Designing a minibinder against a cupin domain

The target is a Cupin type-2 domain-containing protein from Pleurocapsales.

Target sequence: MEIFKIPTLLDRLPLIDLNRIESEAAAEVRSSFINLGEFDRGTATLIKYAGETPWERHVDGDEFFYLLEGELRVTLLTEDMQEFVLTSGDTCIVPRNVWHRSKADSQVTLLALIASEHGAVSYAEDPRIAI

Starting minibinder, the first template: SEEERKKLIKKTIKTLKEFAKEFAESEEDLETIHAAFVWQGKFLLKRFKAQGNPAADKFEKLLLKVGNMLVKKYKDEIVKDINETVEWLKKQ

Modelled complex:
Amino acid sequence: MEIFKIPTLLDRLPLIDLNRIESEAAAEVRSSFINLGEFDRGTATLIKYAGETPWERHVDGDEFFYLLEGELRVTLLTEDMQEFVLTSGDTCIVPRNVWHRSKADSQVTLLALIASEHGAVSYAEDPRIAI
Amino acid sequence: SEEERKKLIKKTIKTLKEFAKEFAESEEDLETIHAAFVWQGKFLLKRFKAQGNPAADKFEKLLLKVGNMLVKKYKDEIVKDINETVEWLKKQ
């Protein structure tokens, strides 16, 4: 068992700006994802970023978000498109198998617990139509 | 503009080799490297298309394949797929 002191990690966590990646070095981008460990088949991750993620869904389990800092716009593609805004201190559960995408207009710090090792990614505007 | 095309290909090869190295050498951070590849990949794909980079279509296929793989099980296949894309680019 390893203990992580999140306030200490926040001091050293670099920002990934998805709108302005000036370095294409893989190691530099990876350094903004801190692996907090595995639980069951899933992972716990701390990340600081700005910009928009791709569409993702997790097949085998749900995802827990805890927003430590900033404002995060989360989009879920159910039958109707649903948008939620998280602010500092907010949490939510992203259901398994639901396409979701997140957008941070300024930097956010997110604790994400993904209870799944299997997922899907899409770079399309609507991931439900493209096969 | 053939010299510009060759420069874009060379830079793309360098970037892909760095990702292949990250995947191949990692034992404890595979999920993190995979997530970083997927997220950085969205930006790179957008940039490649804006540049008219000849790698754009091939890179998009690589991203979709790798992004949908179970990384803990298929690390060696991911490294192989990235390296095959590098070899394809060398012939362009």

All structures and binding outcomes here come from computation, and none has been measured.

Q: What does Q40R, in the binder's second helix, do to binding?

A: Predicted affinity falls. Glutamine rests against target I21 and V29 and hydrogen-bonds to the backbone of target E24. Arginine keeps the nonpolar contacts but not the hydrogen bond. That loss need not be the cause, since a long, charged side chain may simply be a poor match for this nonpolar patch. The starting design remains the template.

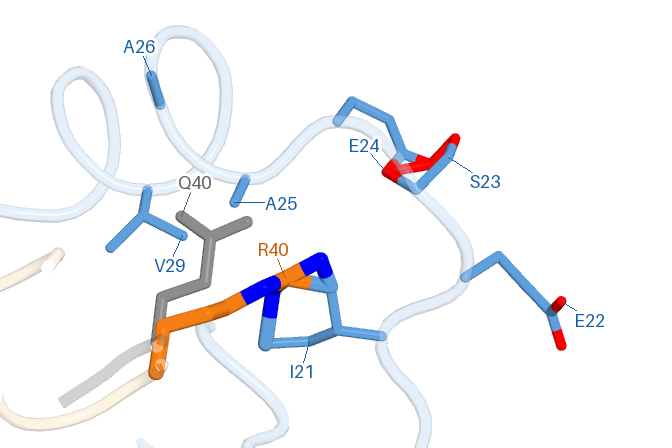
Q40R near target I21, E24 and V29, with the old side chain gray, the new one orange and target residues blue. Throughout, dashed lines are the polar contacts of just the one model drawn; the discussion ignores those that don't recur across predictions.

Q: How does K42H, further along that helix, fare?

A: It is predicted to boost binding. Lysine forms a salt bridge with target E52, hydrogen-bonds to the backbone of target T53 and touches target P54 and Y123, but it also lies near the positive charge of target R101. Histidine gives up the polar bonds and stays against P54 and Y123. A compact, mostly neutral ring plausibly fits those cyclic side chains while easing the repulsion. K42H enters the template.

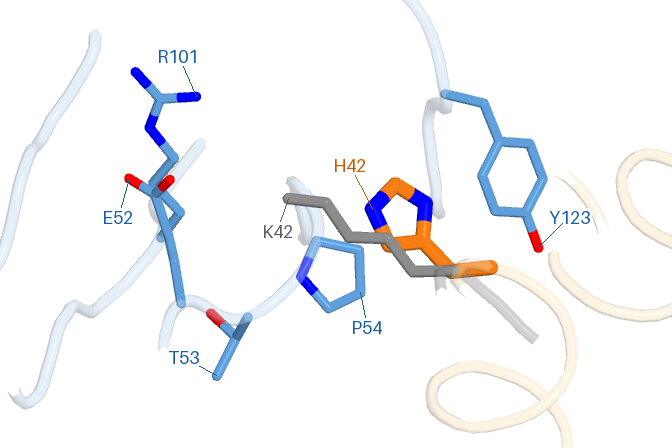
K42H with target E52, T53, P54, R101 and Y123.

Q: What happens with L70K, in the loop after the binder's third helix?

A: Predicted affinity is about unchanged. Leucine lies against target E117 and H118, whereas lysine reaches only H118 and forms no salt bridge with the glutamate. This contact seems not to depend on a hydrophobic side chain. The template keeps L70.

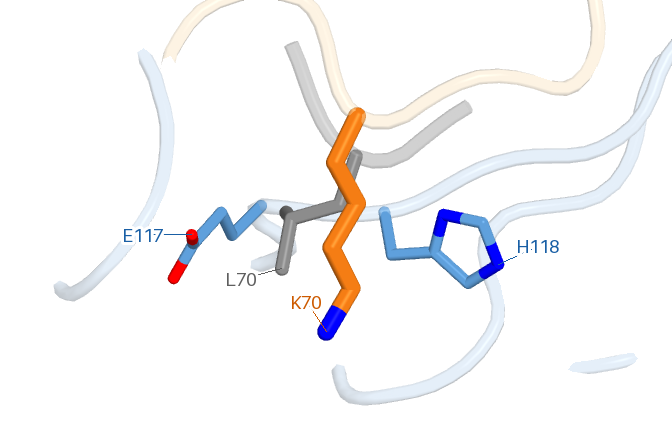
L70K beside target E117 and H118.

Q: What is the effect of E18K, a charge reversal in the binder's first helix?

A: The mutation is predicted to be tolerated, with no real gain. Glutamate touches target A26 and hydrogen-bonds to its backbone, while lysine makes no lasting contact. Binder T32 and V38 pick up hydrogen bonds to the target, which may compensate, but the glutamate's own contact looks dispensable. E18 stays.

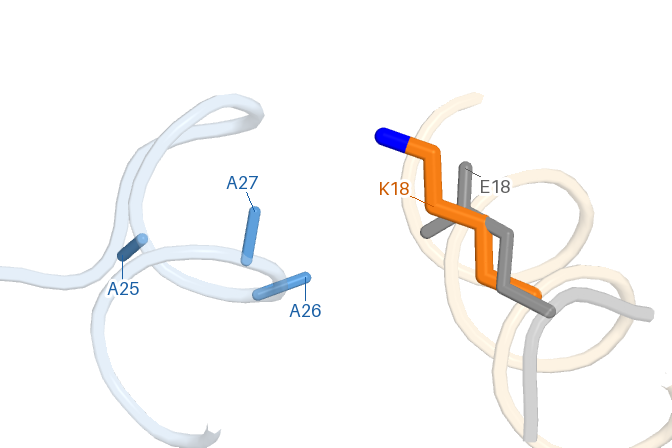
E18K near target A25, A26 and A27.

Q: How does the design respond to W39V, in the middle of the second helix?

A: Predicted affinity falls sharply. Tryptophan fills a pocket lined by target L18, F33, I47, Y49, T53 and P54, and hydrogen-bonds to target E56. Valine reaches only L18 and F33. It probably leaves much of the pocket empty, and it has no counterpart to the ring NH that donates the hydrogen bond. The template retains W39.

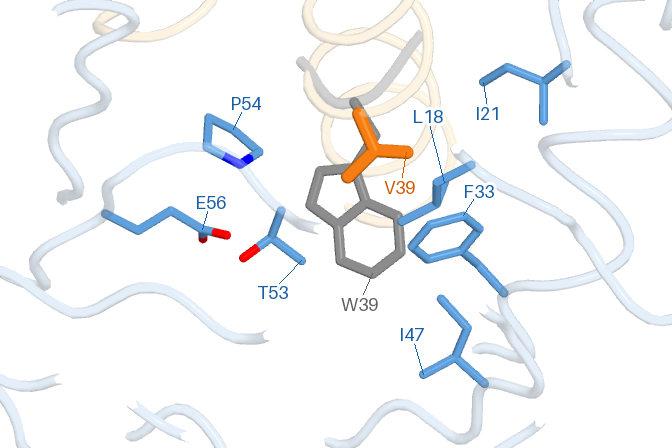
W39V among target L18, I21, F33, I47, T53, P54 and E56.

Q: What about I33D, near the start of the second helix?

A: This variant is a far poorer predicted binder. Isoleucine leans on target R30, so aspartate might seem a natural salt-bridge partner, yet the variant cannot be placed reliably on the target. One possibility is that this spot needs nonpolar contact with the arginine's long stem, particularly as binder E22 and D29 already supply negative charge. The mutation is dropped.

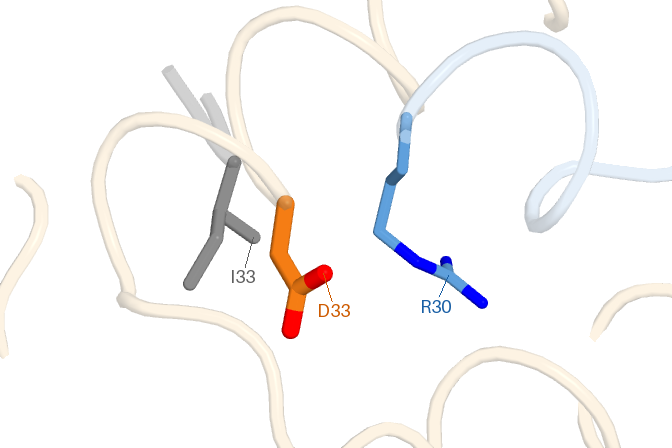
I33D next to target R30.

Q: How does E18L, in the first helix, compare with the template?

A: It is predicted to diminish binding greatly. Leucine cannot make the glutamate's side-chain hydrogen bond to target A26, but neither does the tolerated lysine, so that loss is an unlikely explanation. The modelled binding arrangement is too uncertain to yield new contacts. The position may prefer a charged, water-friendly residue, and the template keeps one.

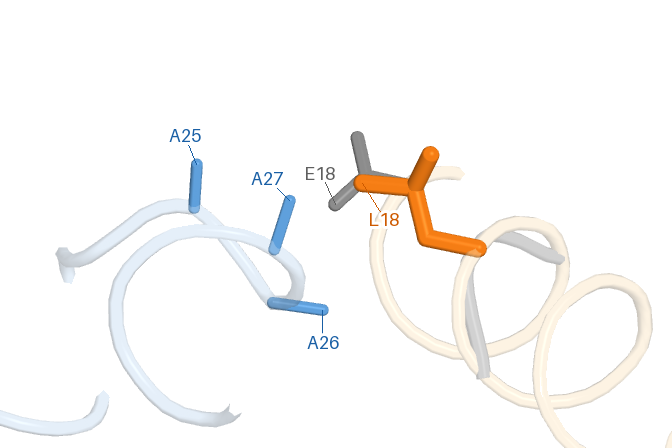
E18L overlaid on the template's pose, near target A25, A26 and A27.

Q: What comes of T32S+G67I+L70I, spanning the second helix, the third helix and the loop after it?

A: Predicted affinity drops steeply. At binder position 32, serine trades threonine's side-by-side contact with target F33 for a hydrogen bond to its backbone. Binder G67 only grazes target G119, A120 and V121, whereas isoleucine presses against target V121 and Y123. Binder I70 loses target H118 and hardly reaches E117. Added bulk at 67 could crowd the target strand, but the mutations cannot be judged separately. None is kept.

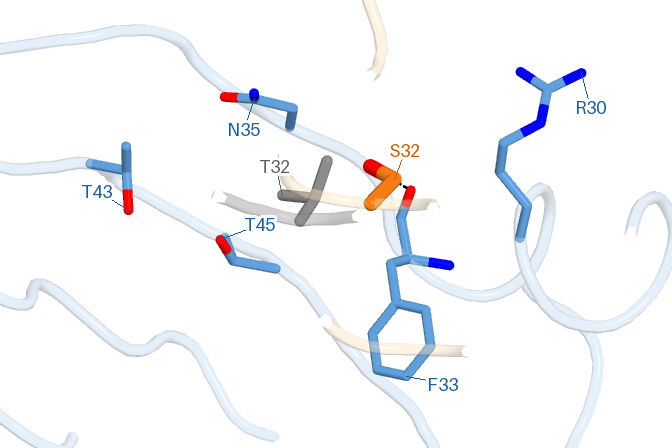
The T32S mutation with target R30, F33, N35, T43 and T45.

Q: What does M69S do in the loop after the third helix?

A: It is predicted to be very damaging. Neither methionine nor serine makes sustained contact with the target, so direct contacts do not explain the result. Binder L70 loses touch with target E117, and binder Q40 loses its hydrogen bond to target E24. Methionine may help hold the binder in shape from within. It stays in the template.

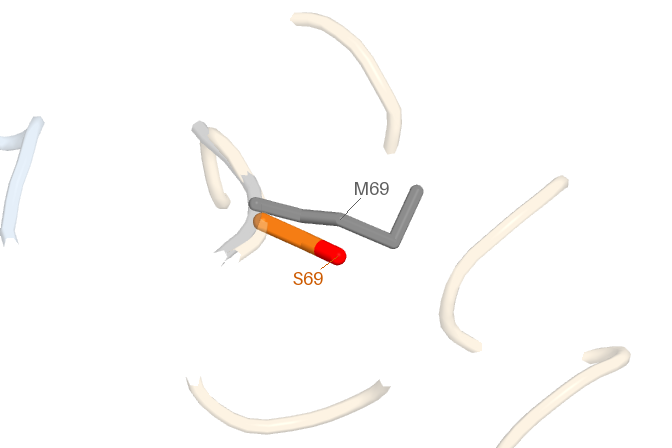
M69S, with no target residue near enough to be drawn.

Q: How does the first-helix mutation E18Y fare?

A: Predicted affinity falls a long way. Tyrosine does not take over the glutamate's contact with target A26, and the binder shifts on the target. Binder E22 loses its salt bridge to target R30, and binder E31 leaves target T43. With lysine tolerated but leucine and tyrosine both costly, position 18 appears to favor a flexible, charged side chain of either sign. E18 is retained.

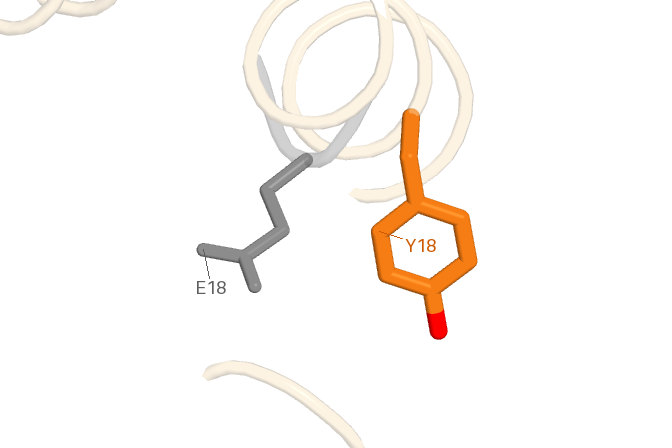
E18Y, with the template overlaid on the variant's pose and no target residue near enough to be drawn.

Q: What follows from Q40M, in the second helix?

A: Predicted affinity holds about level. Methionine keeps the contacts with target I21 and V29 but lacks glutamine's hydrogen bonds to the backbone of target I21 and E24. Those bonds therefore seem optional, which suggests that arginine's difficulty here lies in its charge or size. The template stays with Q40.

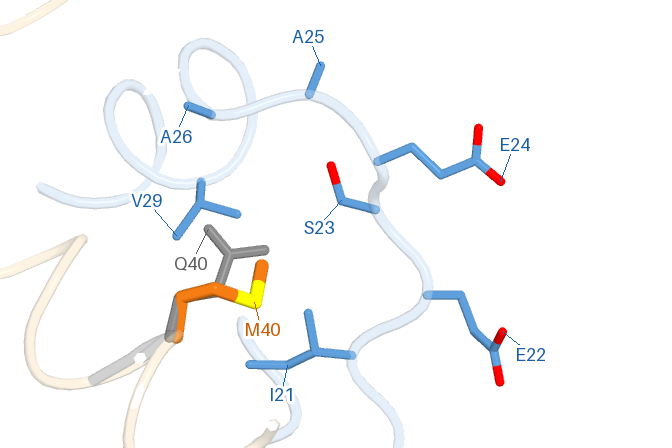
Q40M near target I21, E24 and V29.

Q: What is the result of F19Y+I33P+F43Y, across the first two helices?

A: The combination is predicted to be advantageous. Binder Y19 keeps phenylalanine's contact with target A26, and binder P33 keeps isoleucine's with target R30. Proline offers a nonpolar ring and is often accommodated in a helix's first turn. Binder Y43 lies along target N19, R20 and I21, where phenylalanine meets target L18 and I21, and its hydroxyl may suit this partly polar loop. Binder K14 also gains a salt bridge to target E24. No single mutation can be credited, and all three join the template.

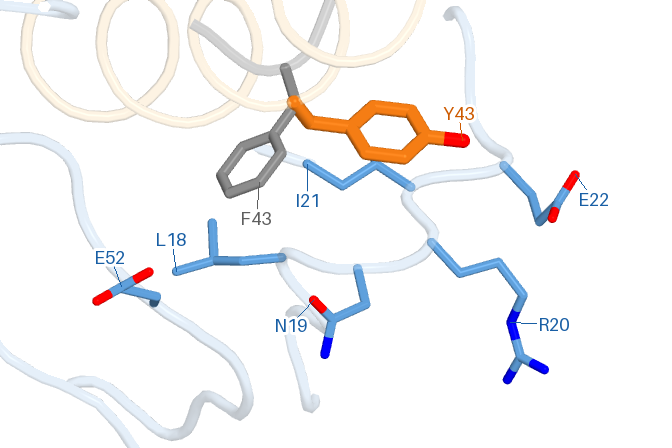
The F43Y mutation with target L18, N19, R20, I21 and E52.

Q: How does D29Y+Q40T+L64V, in the first loop and the second and third helices, turn out?

A: This variant is a much poorer predicted binder. Binder D29 hydrogen-bonds to target N35, whereas tyrosine lies against target E38 instead. At binder position 40, threonine exchanges contacts with target I21 and S23 for target A26 and V29. Binder V64 still touches target Y123, as leucine does. The lost polar bond at 29 or the shorter, branched side chains in the helices could be responsible. The template is unchanged.

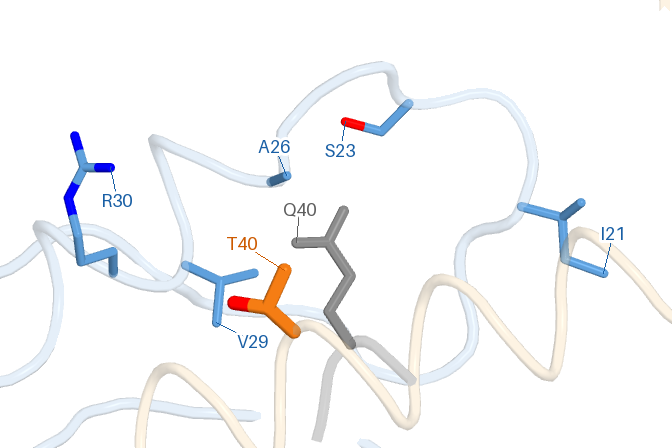
The Q40T mutation with target I21, S23, A26, V29 and R30.

Q: What does E22D+A35L+L45E, in the first two helices, do?

A: It is predicted to diminish binding severely. Binder D22 preserves the salt bridge to target R30, but the shorter side chain no longer reaches target A26 and A27. Binder L35 puts more bulk against target F33, where alanine already makes contact. Binder E45 abandons leucine's contact with target Y123. Lost nonpolar contact and crowding are both plausible causes, and this variant cannot distinguish them. It is set aside.

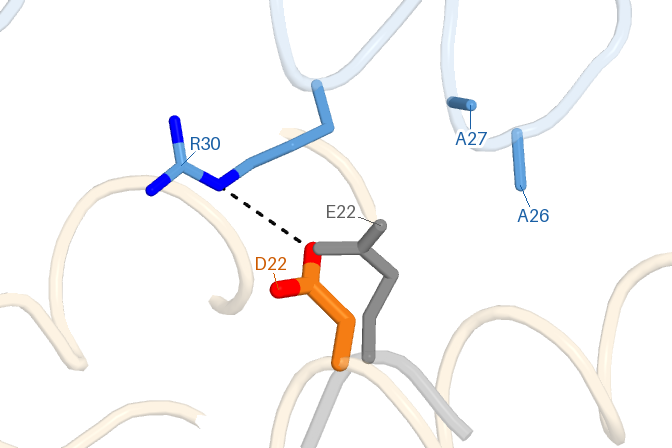
The E22D mutation with target A26, A27 and R30.

Q: What happens with E31F, at the start of the second helix?

A: Predicted affinity rises. Glutamate touches only target T43, while phenylalanine spreads across target T43, T45 and I114. These strand residues offer methyl groups and an aliphatic side chain, a surface that probably suits an aromatic ring better than a carboxylate. Nearby, binder S26 and D29 gain hydrogen bonds to target R30, although the salt bridge from binder K14 to target E24 disappears. E31F is carried into the template.

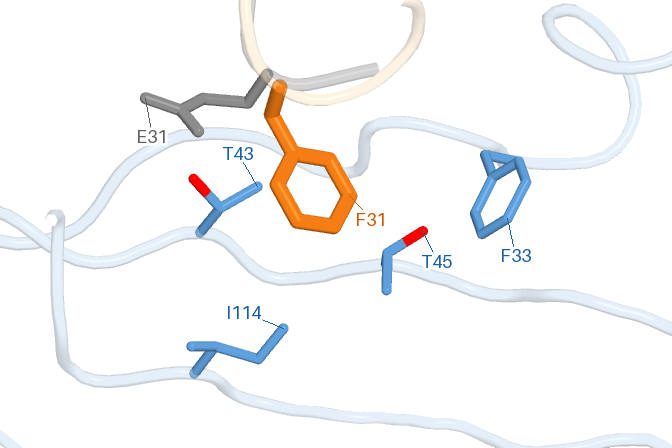
E31F with target F33, T43, T45 and I114.

Q: How does H42P, within the second helix, compare?

A: It is predicted to be highly damaging. Histidine touches both target P54 and Y123, and proline keeps only Y123. Unlike position 33, this site lies well inside the helix, where proline breaks the backbone hydrogen-bond pattern and may disturb the segment carrying binder W39. Binder D29 and T32 also lose hydrogen bonds to target R30. H42 remains.

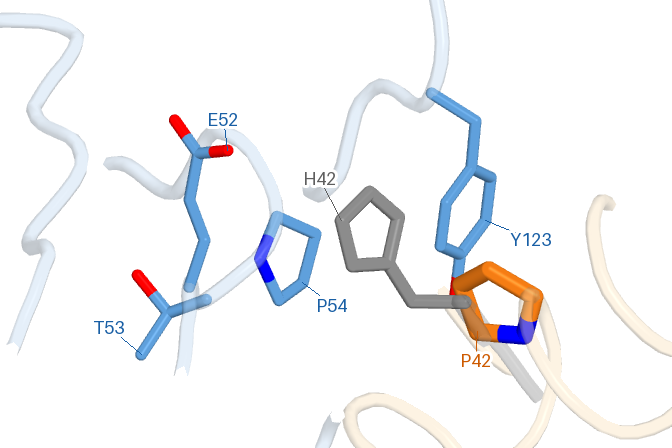
H42P with target E52, T53, P54 and Y123.

Q: What is the outcome of E22T+A35V+A36L, in the first two helices?

A: Predicted affinity falls heavily. Binder T22 loses glutamate's salt bridge to target R30 and its contact with target A27. Binder V35 still meets target F33, and binder L36 still meets target V29, R30 and F33, so the extra bulk finds no new partners. Binder S26, D29 and T32 lose hydrogen bonds to R30 as well. Crowding, the missing charge or both may be to blame. None of these mutations is adopted.

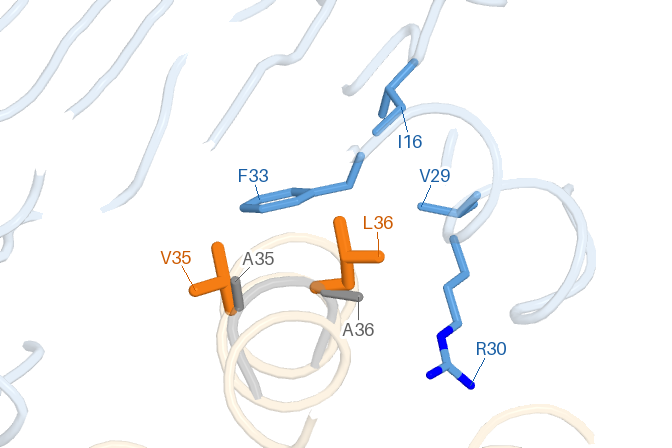
The A36L and A35V mutations with target I16, V29, R30 and F33.

Q: What does L63I, in the third helix, do?

A: The variant is a poorer predicted binder. Both side chains touch target Y123, but binder V38 loses its backbone hydrogen bond to that tyrosine. Since the bond is also lost in the favorable K42H variant, the contacts offer no clear explanation. Isoleucine branches closer to the backbone and may fit the helix or the ring less comfortably. L63 is kept.

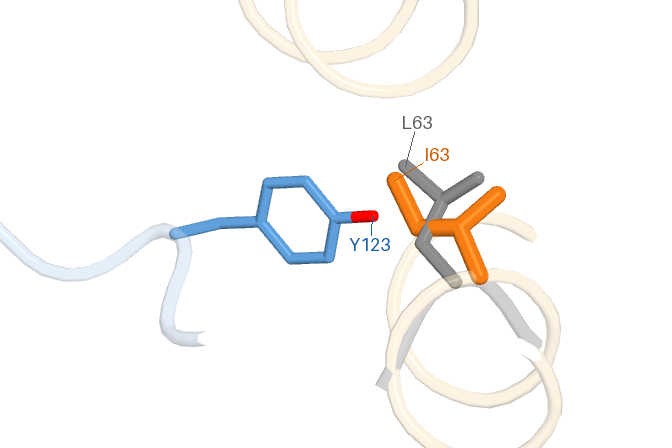
L63I beside target Y123.

The best design overall is the template carrying F19Y+E31F+I33P+K42H+F43Y. It is a far better predicted binder than the starting design, and its interface is modelled with confidence.

Final sequence: SEEERKKLIKKTIKTLKEYAKEFAESEEDLFTPHAAFVWQGHYLLKRFKAQGNPAADKFEKLLLKVGNMLVKKYKDEIVKDINETVEWLKKQ

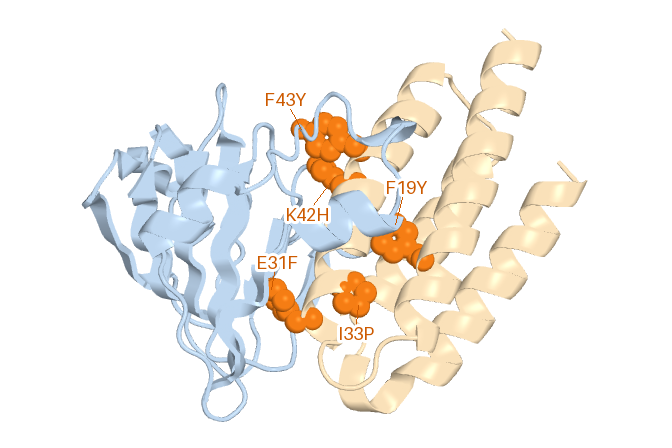
The whole final complex, with the target pale blue, the binder pale orange and the side chains that differ from the start as orange spheres.

The predictions favor a binder whose second helix carries the interface. They call for tryptophan at binder position 39, filling the pocket around target F33, I47 and Y49 and bonding to target E56. They favor an aromatic ring at 31 over target T43, T45 and I114, and histidine at 42 against target P54 and Y123. Position 40 accepts a slender, neutral side chain, either glutamine or methionine. Tyrosines at 19 and 43 and proline at 33 are supported only as a group.

Around that helix, the best design holds target R30 with binder E22 and D29, and surrounds target Y123 with leucines at binder positions 45, 63 and 64. Keeping binder A35, A36 and G67 small looks prudent, though they are enlarged only in combinations. The predictions also favor a charged residue at binder position 18 and methionine at 69, while position 70 accepts leucine or lysine. On the binder, they argue against valine at 39, arginine at 40, proline at 42, aspartate at 33, isoleucine at 63, serine at 69, and leucine or tyrosine at 18.